A binder for this site on DNA polymerase III subunit beta, from the TACK group of archaea, has two kinds of chemistry to satisfy. Hydrophobic side chains, which are best shielded from water, lie close to arginines and lysines, which need water or a polar partner. The sequence shown may be a single domain of the protein.

Target: MFSEKLRKLSIPEEIIEALTQFTENLKKNFSDAEVYLFGSYARGTWLKDSDVDLIVVSKSFGGLSIGERARKVRPLAPKNIAFELLIYTPEEFQKLKGRSIVLSDASEYWIRLL

Starting antibody Fv: VH: EVQLVESGGGLIQPGGSLRLSCVVSGFDFDYNVFSWIRQAPGKGLEWVSVIQIIDLTDYADSVKGRFTISRDSSQNTLYLQMNSLRAEDTAVYYCARGGPRFDAWGQGTLVTVSS VL: DIQMTQSPSPLSASVGDRVTITCQASQDVSDYLNWYQQKPGKAPKLLIHDAKYLEAGVPSRFSGSGSGTDFTFTISSLQPEDIATYYCQQDGSDHLTFGGGTKVEIK

Co-folded model of the target and the binder:
Amino acid sequence: MFSEKLRKLSIPEEIIEALTQFTENLKKNFSDAEVYLFGSYARGTWLKDSDVDLIVVSKSFGGLSIGERARKVRPLAPKNIAFELLIYTPEEFQKLKGRSIVLSDASEYWIRLL
Amino acid sequence: EVQLVESGGGLIQPGGSLRLSCVVSGFDFDYNVFSWIRQAPGKGLEWVSVIQIIDLTDYADSVKGRFTISRDSSQNTLYLQMNSLRAEDTAVYYCARGGPRFDAWGQGTLVTVSS
Amino acid sequence: DIQMTQSPSPLSASVGDRVTITCQASQDVSDYLNWYQQKPGKAPKLLIHDAKYLEAGVPSRFSGSGSGTDFTFTISSLQPEDIATYYCQQDGSDHLTFGGGTKVEIK
């Protein structure tokens, strides 16, 4: 369970609870969903106003625009915590891991939540 | 302190090109989404373009094929390359953190496209 | 693209008045509606996200409500520093669109 790992990184309990609820909601709506935490929260460098940076992966996003994907995922996220969502198909995610400097760097430290 | 500072605006003839810059400070550049939004004199706001963390981009139909958004993480700078400029591109151009919502804005740079 | 229609524009009111601005989307945008304040010569400032949630530091006299296609922005007691143009913006589609703006003036 990721909650104990996140507590060891001193991530605030309110963030851990939000991530738990989000991943539970995602699994109910997208059975193949994968979720990765990256950015400052995953590196332990977060500040009070830091976004919670997440990657969401599912085959269900195939053929959908970026906005259509956001419309399916954002209702599952908390409204009072700034989640930054990157939403991909597995094929896109695999391709971008090899091509994007940001994703390649993040892959060295990201935390899989689902 | 969060700051976004645009530059590169000016007067240009129709058909010309300009490159706008936006220097960013006070937050993590690499893990944020950025947009350009413009405002024609005396008019409302119009979203122009977005660049995502992994450099996936999108554009308003009115500028697609003519404008290119990009970034340089080593310089904490967002760019907008504007080609084949038209009179209707005359506006103050803002860079902003965000897309879908814009929670930090620069003060804008004026682009005037006129004969 | 989803078209956003704001009314009234312009709007004149006295200090202390309750001010109400409406925004109508051409398609259902759920609660993906944001409100911005733009003072003359300045960049816009985000006040409200997701129809009703105030950004940090925004005074409680500002509020928002609505969902679907019909949204309302309210200033419960207009102050002199609230002179500005207010914009709604939908973010429920790829191509984000703004309303035409409502200029609020003190009469």

Numbering runs sequentially along each chain. The structures are predicted, and every effect on binding is a computed judgement of the modelled interface, not a measurement.

At the outset, the heavy chain covers hydrophobic target residues including F38, I66, L86 and L96, while light-chain aspartates pair with target R74 and K79. Each step mutates the template, the best design so far, and is compared with it.

## Step 1: Three heavy-chain loops

Heavy-chain Y31L, Q52D and P100V come together. Y31 packs on target F38, G39, R43 and V102 and hydrogen-bonds to Y109. Q52 only grazes target I66 and L86, and P100 grazes R74.

Predicted binding is improved, and this becomes the template. The pose shifts: L31 lies against target F38, V102 and L103, D52 meets I66, and heavy-chain I53 leaves F38 for Y88 and L96. V100 makes little contact, and heavy-chain D28 loses its salt bridge to target R43. The new seating may suit the hydrophobic surface better, but no single mutation can be credited.

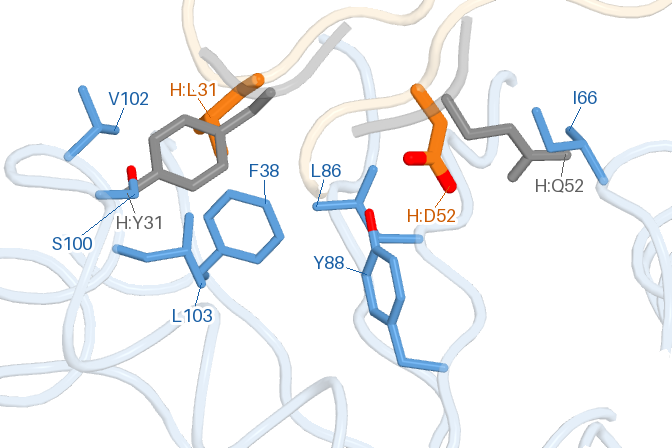
Heavy-chain Y31L and Q52D near target F38, I66 and V102, with the old binder laid onto the new pose, old side chains gray, new ones orange and target residues blue. Only one of the repeated predictions is pictured each time, with dashes for its possible hydrogen bonds; the text counts only contacts that most of the models share.

## Step 2: Heavy-chain 58

Heavy-chain D58E lengthens an acid that just brushes target S65. Predicted binding is essentially unchanged, so the template stays. The glutamate makes the same faint contact, suggesting a peripheral position.

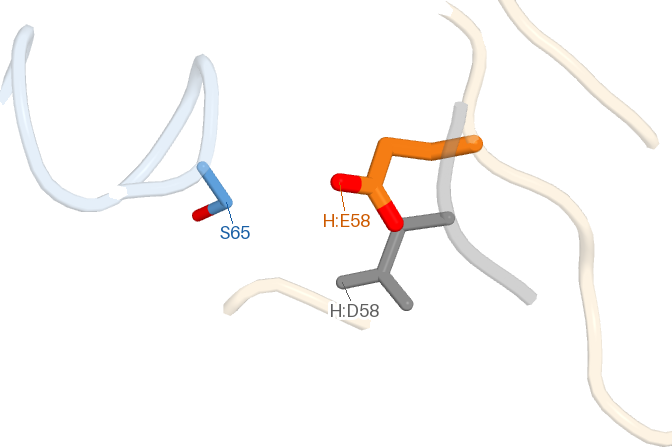
Heavy-chain D58E beside target S65.

## Step 3: Heavy-chain 28

Heavy-chain D28S removes a carboxylate that now rests on target V102. It is expected neither to help nor to hurt, and is not kept. Serine hardly reaches V102. With no salt bridge in this pose, the charge probably had little to contribute.

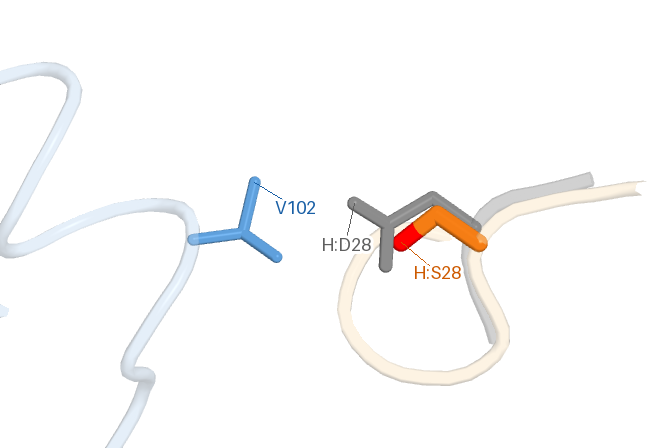
Heavy-chain D28S beside target V102.

## Step 4: Heavy-chain 30, 31 and 52

Heavy-chain D30N accompanies the reversions L31Y and D52Q. D30 skims target S100 and V102, L31 packs on F38, V102 and L103, and D52 touches I66.

Predicted binding is greatly reduced, and the template stands. The model cannot place the antibody reliably, so no new contacts can be read. The shifted pose may depend on one or both reverted positions, though D30N could also be responsible.

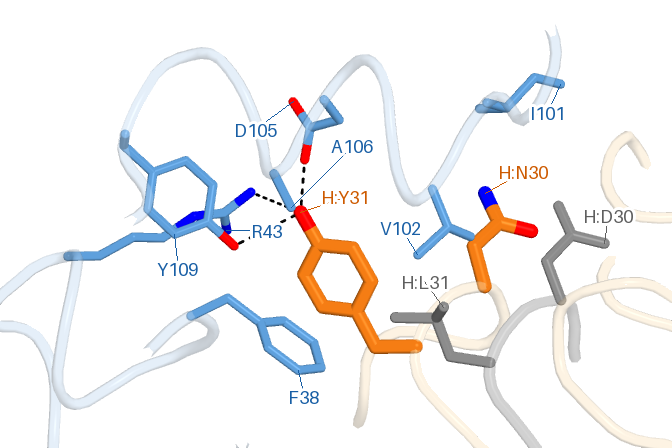
Heavy-chain L31Y and D30N with target F38, R43, V102 and Y109.

## Step 5: Light-chain 53 and 93

Light-chain Y53S removes a ring lying on target K79, and light-chain S93G alters a residue in a backbone hydrogen bond with target R71.

Predicted binding holds about level, and neither is adopted. Both contacts fade, while light-chain Y32 and D91 gain hydrogen bonds with target R74, and heavy-chain R101 pairs with target E84. The lost contacts may be minor, or offset by these gains.

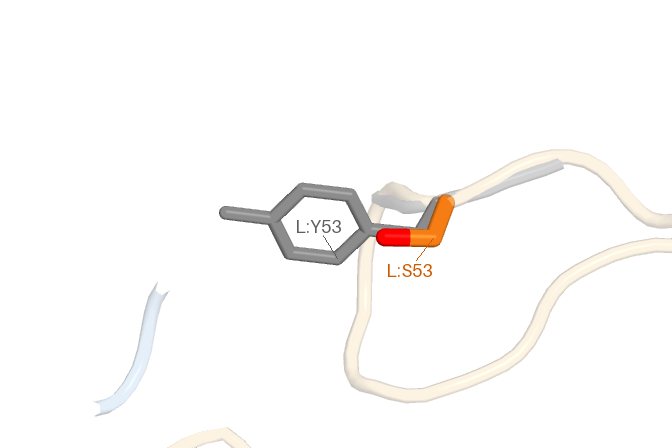
Light-chain Y53S, with the old binder laid onto the new pose and no target residue near enough to draw.

## Step 6: Heavy-chain 52 and 55, light-chain 49

Heavy-chain D52Y and D55Q join light-chain H49Q. D52 sits against target I66, D55 forms a salt bridge with target R99, and the framework residue H49 barely reaches target K79.

The set is expected to hurt severely and is discarded. No trustworthy pose emerges. Crowding by the tyrosine and loss of the R99 ion pair are both plausible causes, but cannot be separated.

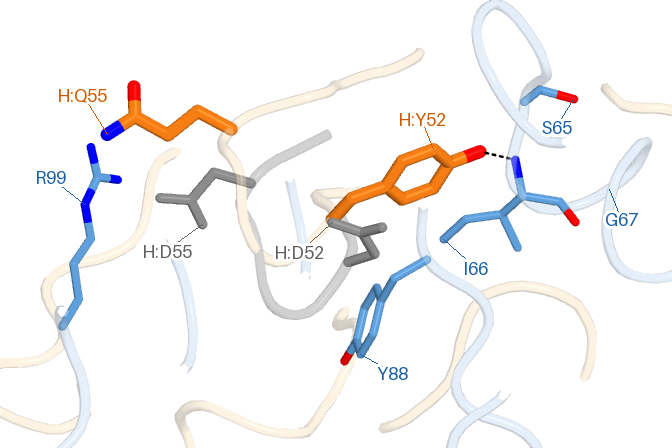
Heavy-chain D52Y and D55Q with target I66, Y88 and R99.

## Step 7: Heavy-chain 28 and 50, light-chain 31

Heavy-chain D28N and V50P change residues touching target V102 and I66, respectively. Light-chain D31N neutralizes the salt-bridge partner of target K79.

Predicted binding is reduced, leaving the template in place. N28 and P50 preserve the old contacts, while N31 nearly loses K79. That loss may contribute, but proline, which lacks a backbone NH, could also disturb the strand leading into CDR-H2.

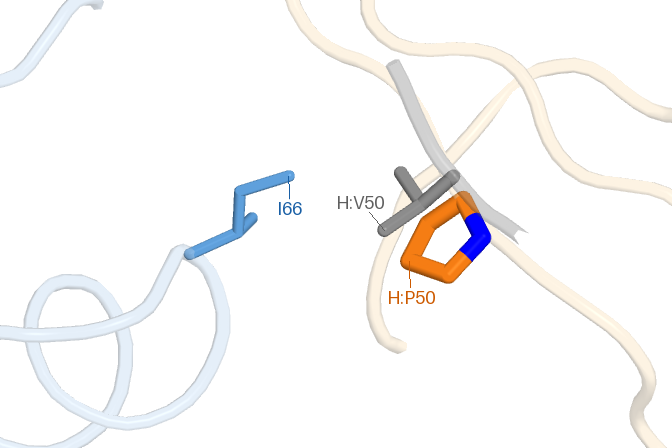
Heavy-chain V50P beside target I66.

## Step 8: Light-chain 32 and 53

Light-chain Y32R and Y53S replace two aromatic rings, the first packed on target R71 and R74, the second on K79.

The pair is expected to hurt and is dropped. S53 hydrogen-bonds to the backbone of target K79, while R32 puts a positive charge next to target R74. Since Y53S was tolerated in step 5, the likelier cause is R32, which trades a ring suited to lying against arginine for charge repulsion.

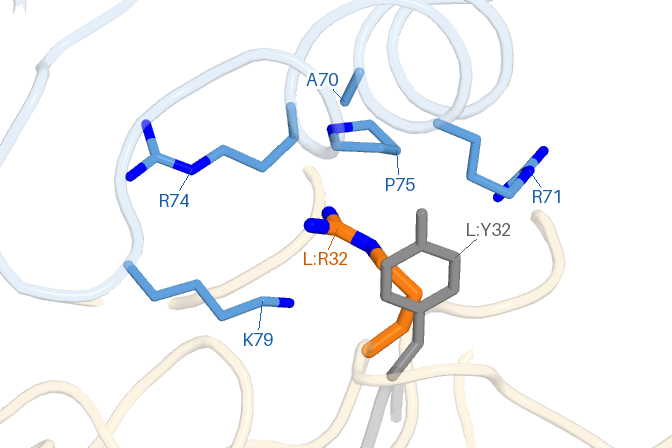
Light-chain Y32R with target R71, R74 and K79.

## Step 9: Heavy-chain 53

Heavy-chain I53P replaces a CDR-H2 side chain that packs on target L86, Y88 and L96.

Predicted binding is greatly improved, giving a new template. P53 keeps the L86 contact and gains a backbone hydrogen bond with target R99. Heavy-chain D52 leaves target I66 to hydrogen-bond with Y88, and heavy-chain L31 reaches target L96 and W110. The gain belongs to this mutation alone. Proline probably holds the loop in a fitting shape, and its compact ring may let neighbors settle closer.

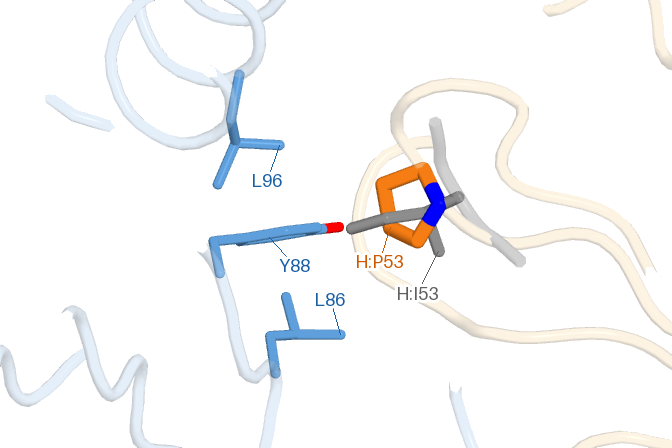
Heavy-chain I53P with target L86, Y88 and L96.

## Step 10: Heavy-chain 30 and 54, light-chain 53

Heavy-chain D30E and I54Q are combined with light-chain Y53Q. D30 contacts target L103, I54 nestles among Y88, E92, K95 and L96, and Y53 covers K79 and N80.

With predicted binding reduced, none is retained. E30 keeps its contact and Q53 nearly loses its own. Q54 hydrogen-bonds to the backbone of target E92 but no longer packs on E92 or K95. A polar amide may be a poor substitute for isoleucine here, although its effect is not isolated.

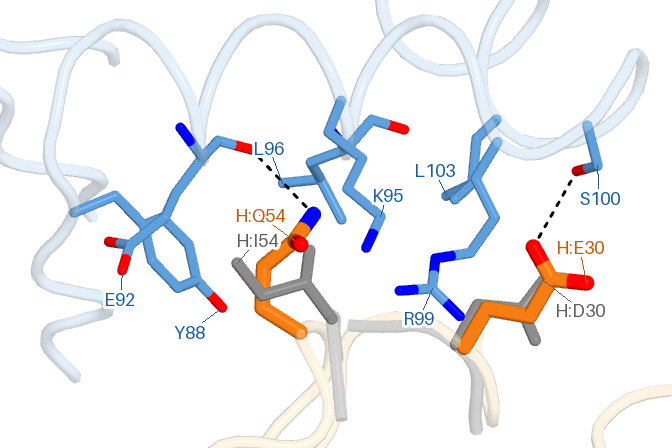
Heavy-chain I54Q and D30E with target Y88, E92, L96 and L103.

## Step 11: Light-chain 53

Light-chain Y53N, on its own, removes the ring from target K79 and N80. Predicted binding is about the same, and the template keeps tyrosine. Asparagine instead hydrogen-bonds to the K79 backbone, so the aromatic contact appears replaceable.

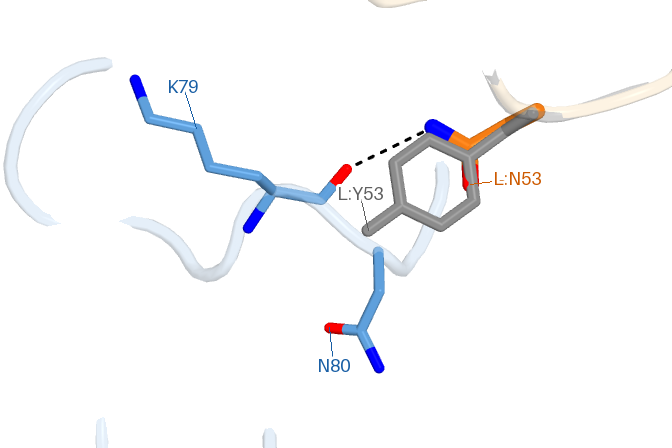
Light-chain Y53N near target K79 and N80, with the old binder laid onto the new pose.

## Step 12: Heavy-chain 31 and light-chain 96

Heavy-chain L31T shrinks a residue touching target F38, L96 and W110. Light-chain L96W enlarges a CDR-L3 residue with no consistent target contact.

Together they are expected to help, and both enter the template. T31 retains only F38, while W96 reaches target G67. Glycine leaves the helix backbone exposed, offering a surface that a broad indole can cover. That may explain the gain, though this step cannot divide the credit.

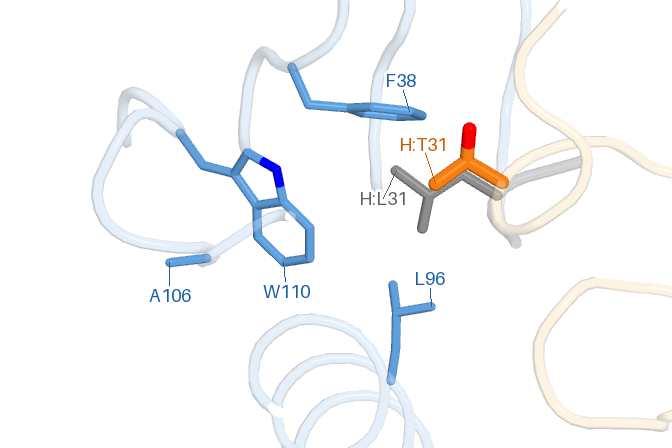
Heavy-chain L31T with target F38, L96 and W110.

## Step 13: Heavy-chain 31 and light-chain 93

Heavy-chain T31L restores leucine at the contact with target F38, and light-chain S93G trims a residue that grazes target G67 and R71.

There is no clear change in predicted binding, and the template is retained. L31 also packs on F38, while G93 falls out of contact. Leucine and threonine seem interchangeable, which points to light-chain W96 as the likelier source of the previous gain.

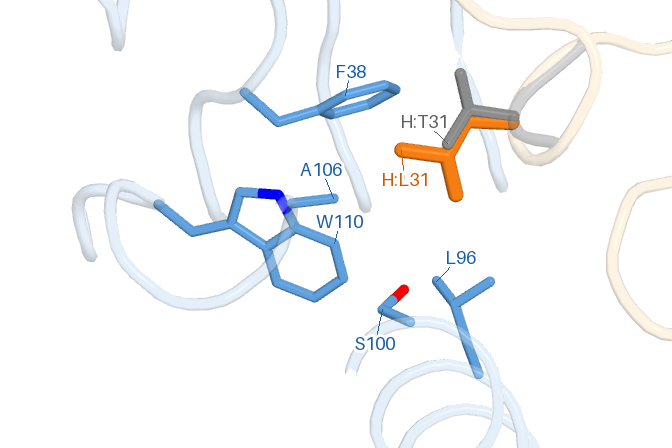
Heavy-chain T31L with target F38, L96 and W110.

## Step 14: Heavy-chain 28 and 52, light-chain 91

Heavy-chain D28Y and D52S come with light-chain D91E. D28 now has no stable contact, D52 packs on and hydrogen-bonds to target Y88, and D91 holds target R74 by a salt bridge and a backbone hydrogen bond.

Predicted binding is reduced, and the set is rejected. Y28 finds target V102, but S52 exchanges Y88 for I66, and E91 disengages despite keeping its charge. Either polar loss could be responsible. Ion pairs depend on geometry, and one extra methylene may misplace the carboxylate.

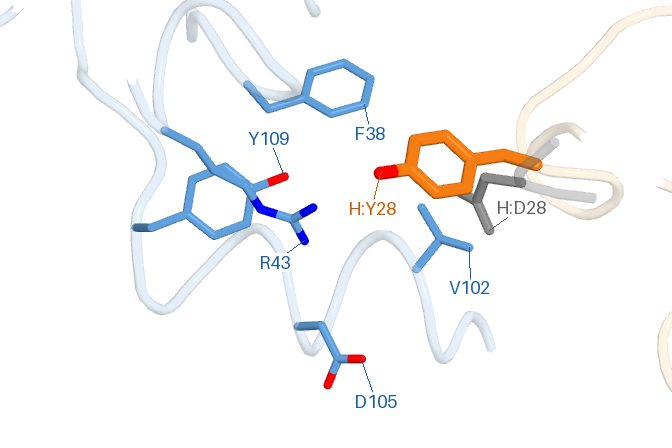
Heavy-chain D28Y with target F38, R43 and V102.

## Step 15: Heavy-chain 31 and 99, light-chain 31

Heavy-chain T31L and G99L are joined by light-chain D31A. T31 touches target F38, G99 has no steady partner, and D31 packs and pairs with target K79.

Predicted binding is little changed, so the template remains. L31 spreads onto target L96, L103 and W110, and L99 reaches target I66 as heavy-chain V50 loses it. A31 still touches K79. The missing salt bridge is apparently dispensable, or compensated by the added packing.

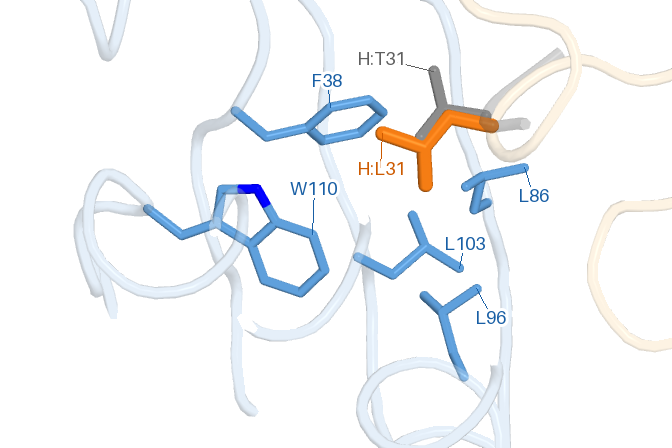
Heavy-chain T31L with target F38, L96, L103 and W110.

## Step 16: Heavy-chain 50, light-chain 31 and 53

Heavy-chain V50T adds a hydroxyl to a residue packed on target I66. Light-chain D31E lengthens the partner of target K79, and Y53G strips the ring from K79 and N80.

These mutations are expected to hurt and are not kept. T50 hardly meets I66, E31 touches K79 without a salt bridge, and G53 loses contact. Similar losses were tolerated in steps 11 and 15, so their accumulation may be the problem.

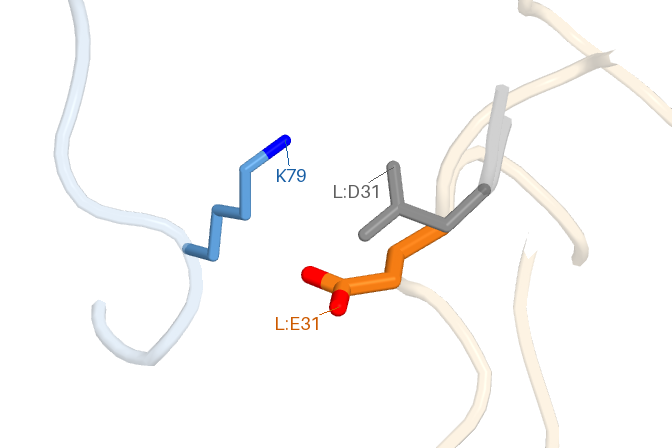
Light-chain D31E beside target K79.

## What the site favors

The best design is the template from step 12, carrying heavy-chain Y31T, Q52D, I53P and P100V and light-chain L96W. Its interface is modelled with confidence, and predicted binding is greatly improved over the start.

Final sequence: VH: EVQLVESGGGLIQPGGSLRLSCVVSGFDFDTNVFSWIRQAPGKGLEWVSVIDPIDLTDYADSVKGRFTISRDSSQNTLYLQMNSLRAEDTAVYYCARGGVRFDAWGQGTLVTVSS VL: DIQMTQSPSPLSASVGDRVTITCQASQDVSDYLNWYQQKPGKAPKLLIHDAKYLEAGVPSRFSGSGSGTDFTFTISSLQPEDIATYYCQQDGSDHWTFGGGTKVEIK

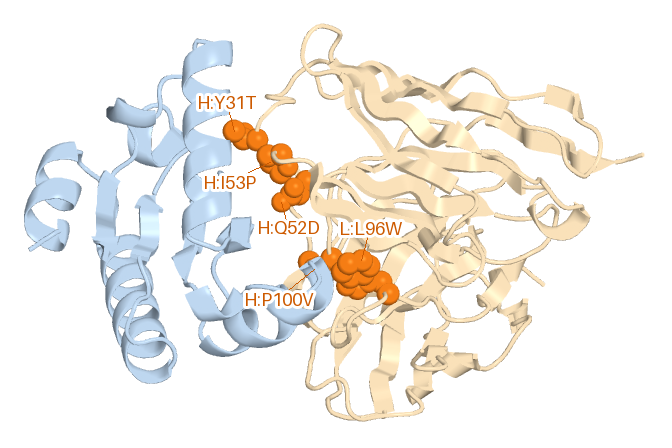
The final complex, with the target pale blue, the binder pale orange and side chains that differ from the start as orange spheres.

The predictions favor a compact CDR-H2 against the target's hydrophobic surface. Heavy-chain P53, on target L86 and bonded to R99, has the clearest support. Evidence from combined mutations favors heavy-chain D52 for target Y88, D55 for R99, hydrophobic I54 beside Y88 and L96, and V50 against I66. Either threonine or leucine at heavy-chain 31 suits target F38.

On the light chain, they favor aspartates at 50 and 91 around target R74, an aromatic Y32 against that arginine, and probably tryptophan at 96 over target G67. Heavy-chain 28 and 58 and light-chain 53 and 93 tolerate some substitution.

The changes to avoid, each seen only in combinations with reduced predicted binding, are a positive charge at light-chain 32, a longer acid at light-chain 91, replacement of heavy-chain D52 or D55, polar residues at heavy-chain 50 or 54, proline at heavy-chain 50, and weakening both light-chain contacts with target K79 at once.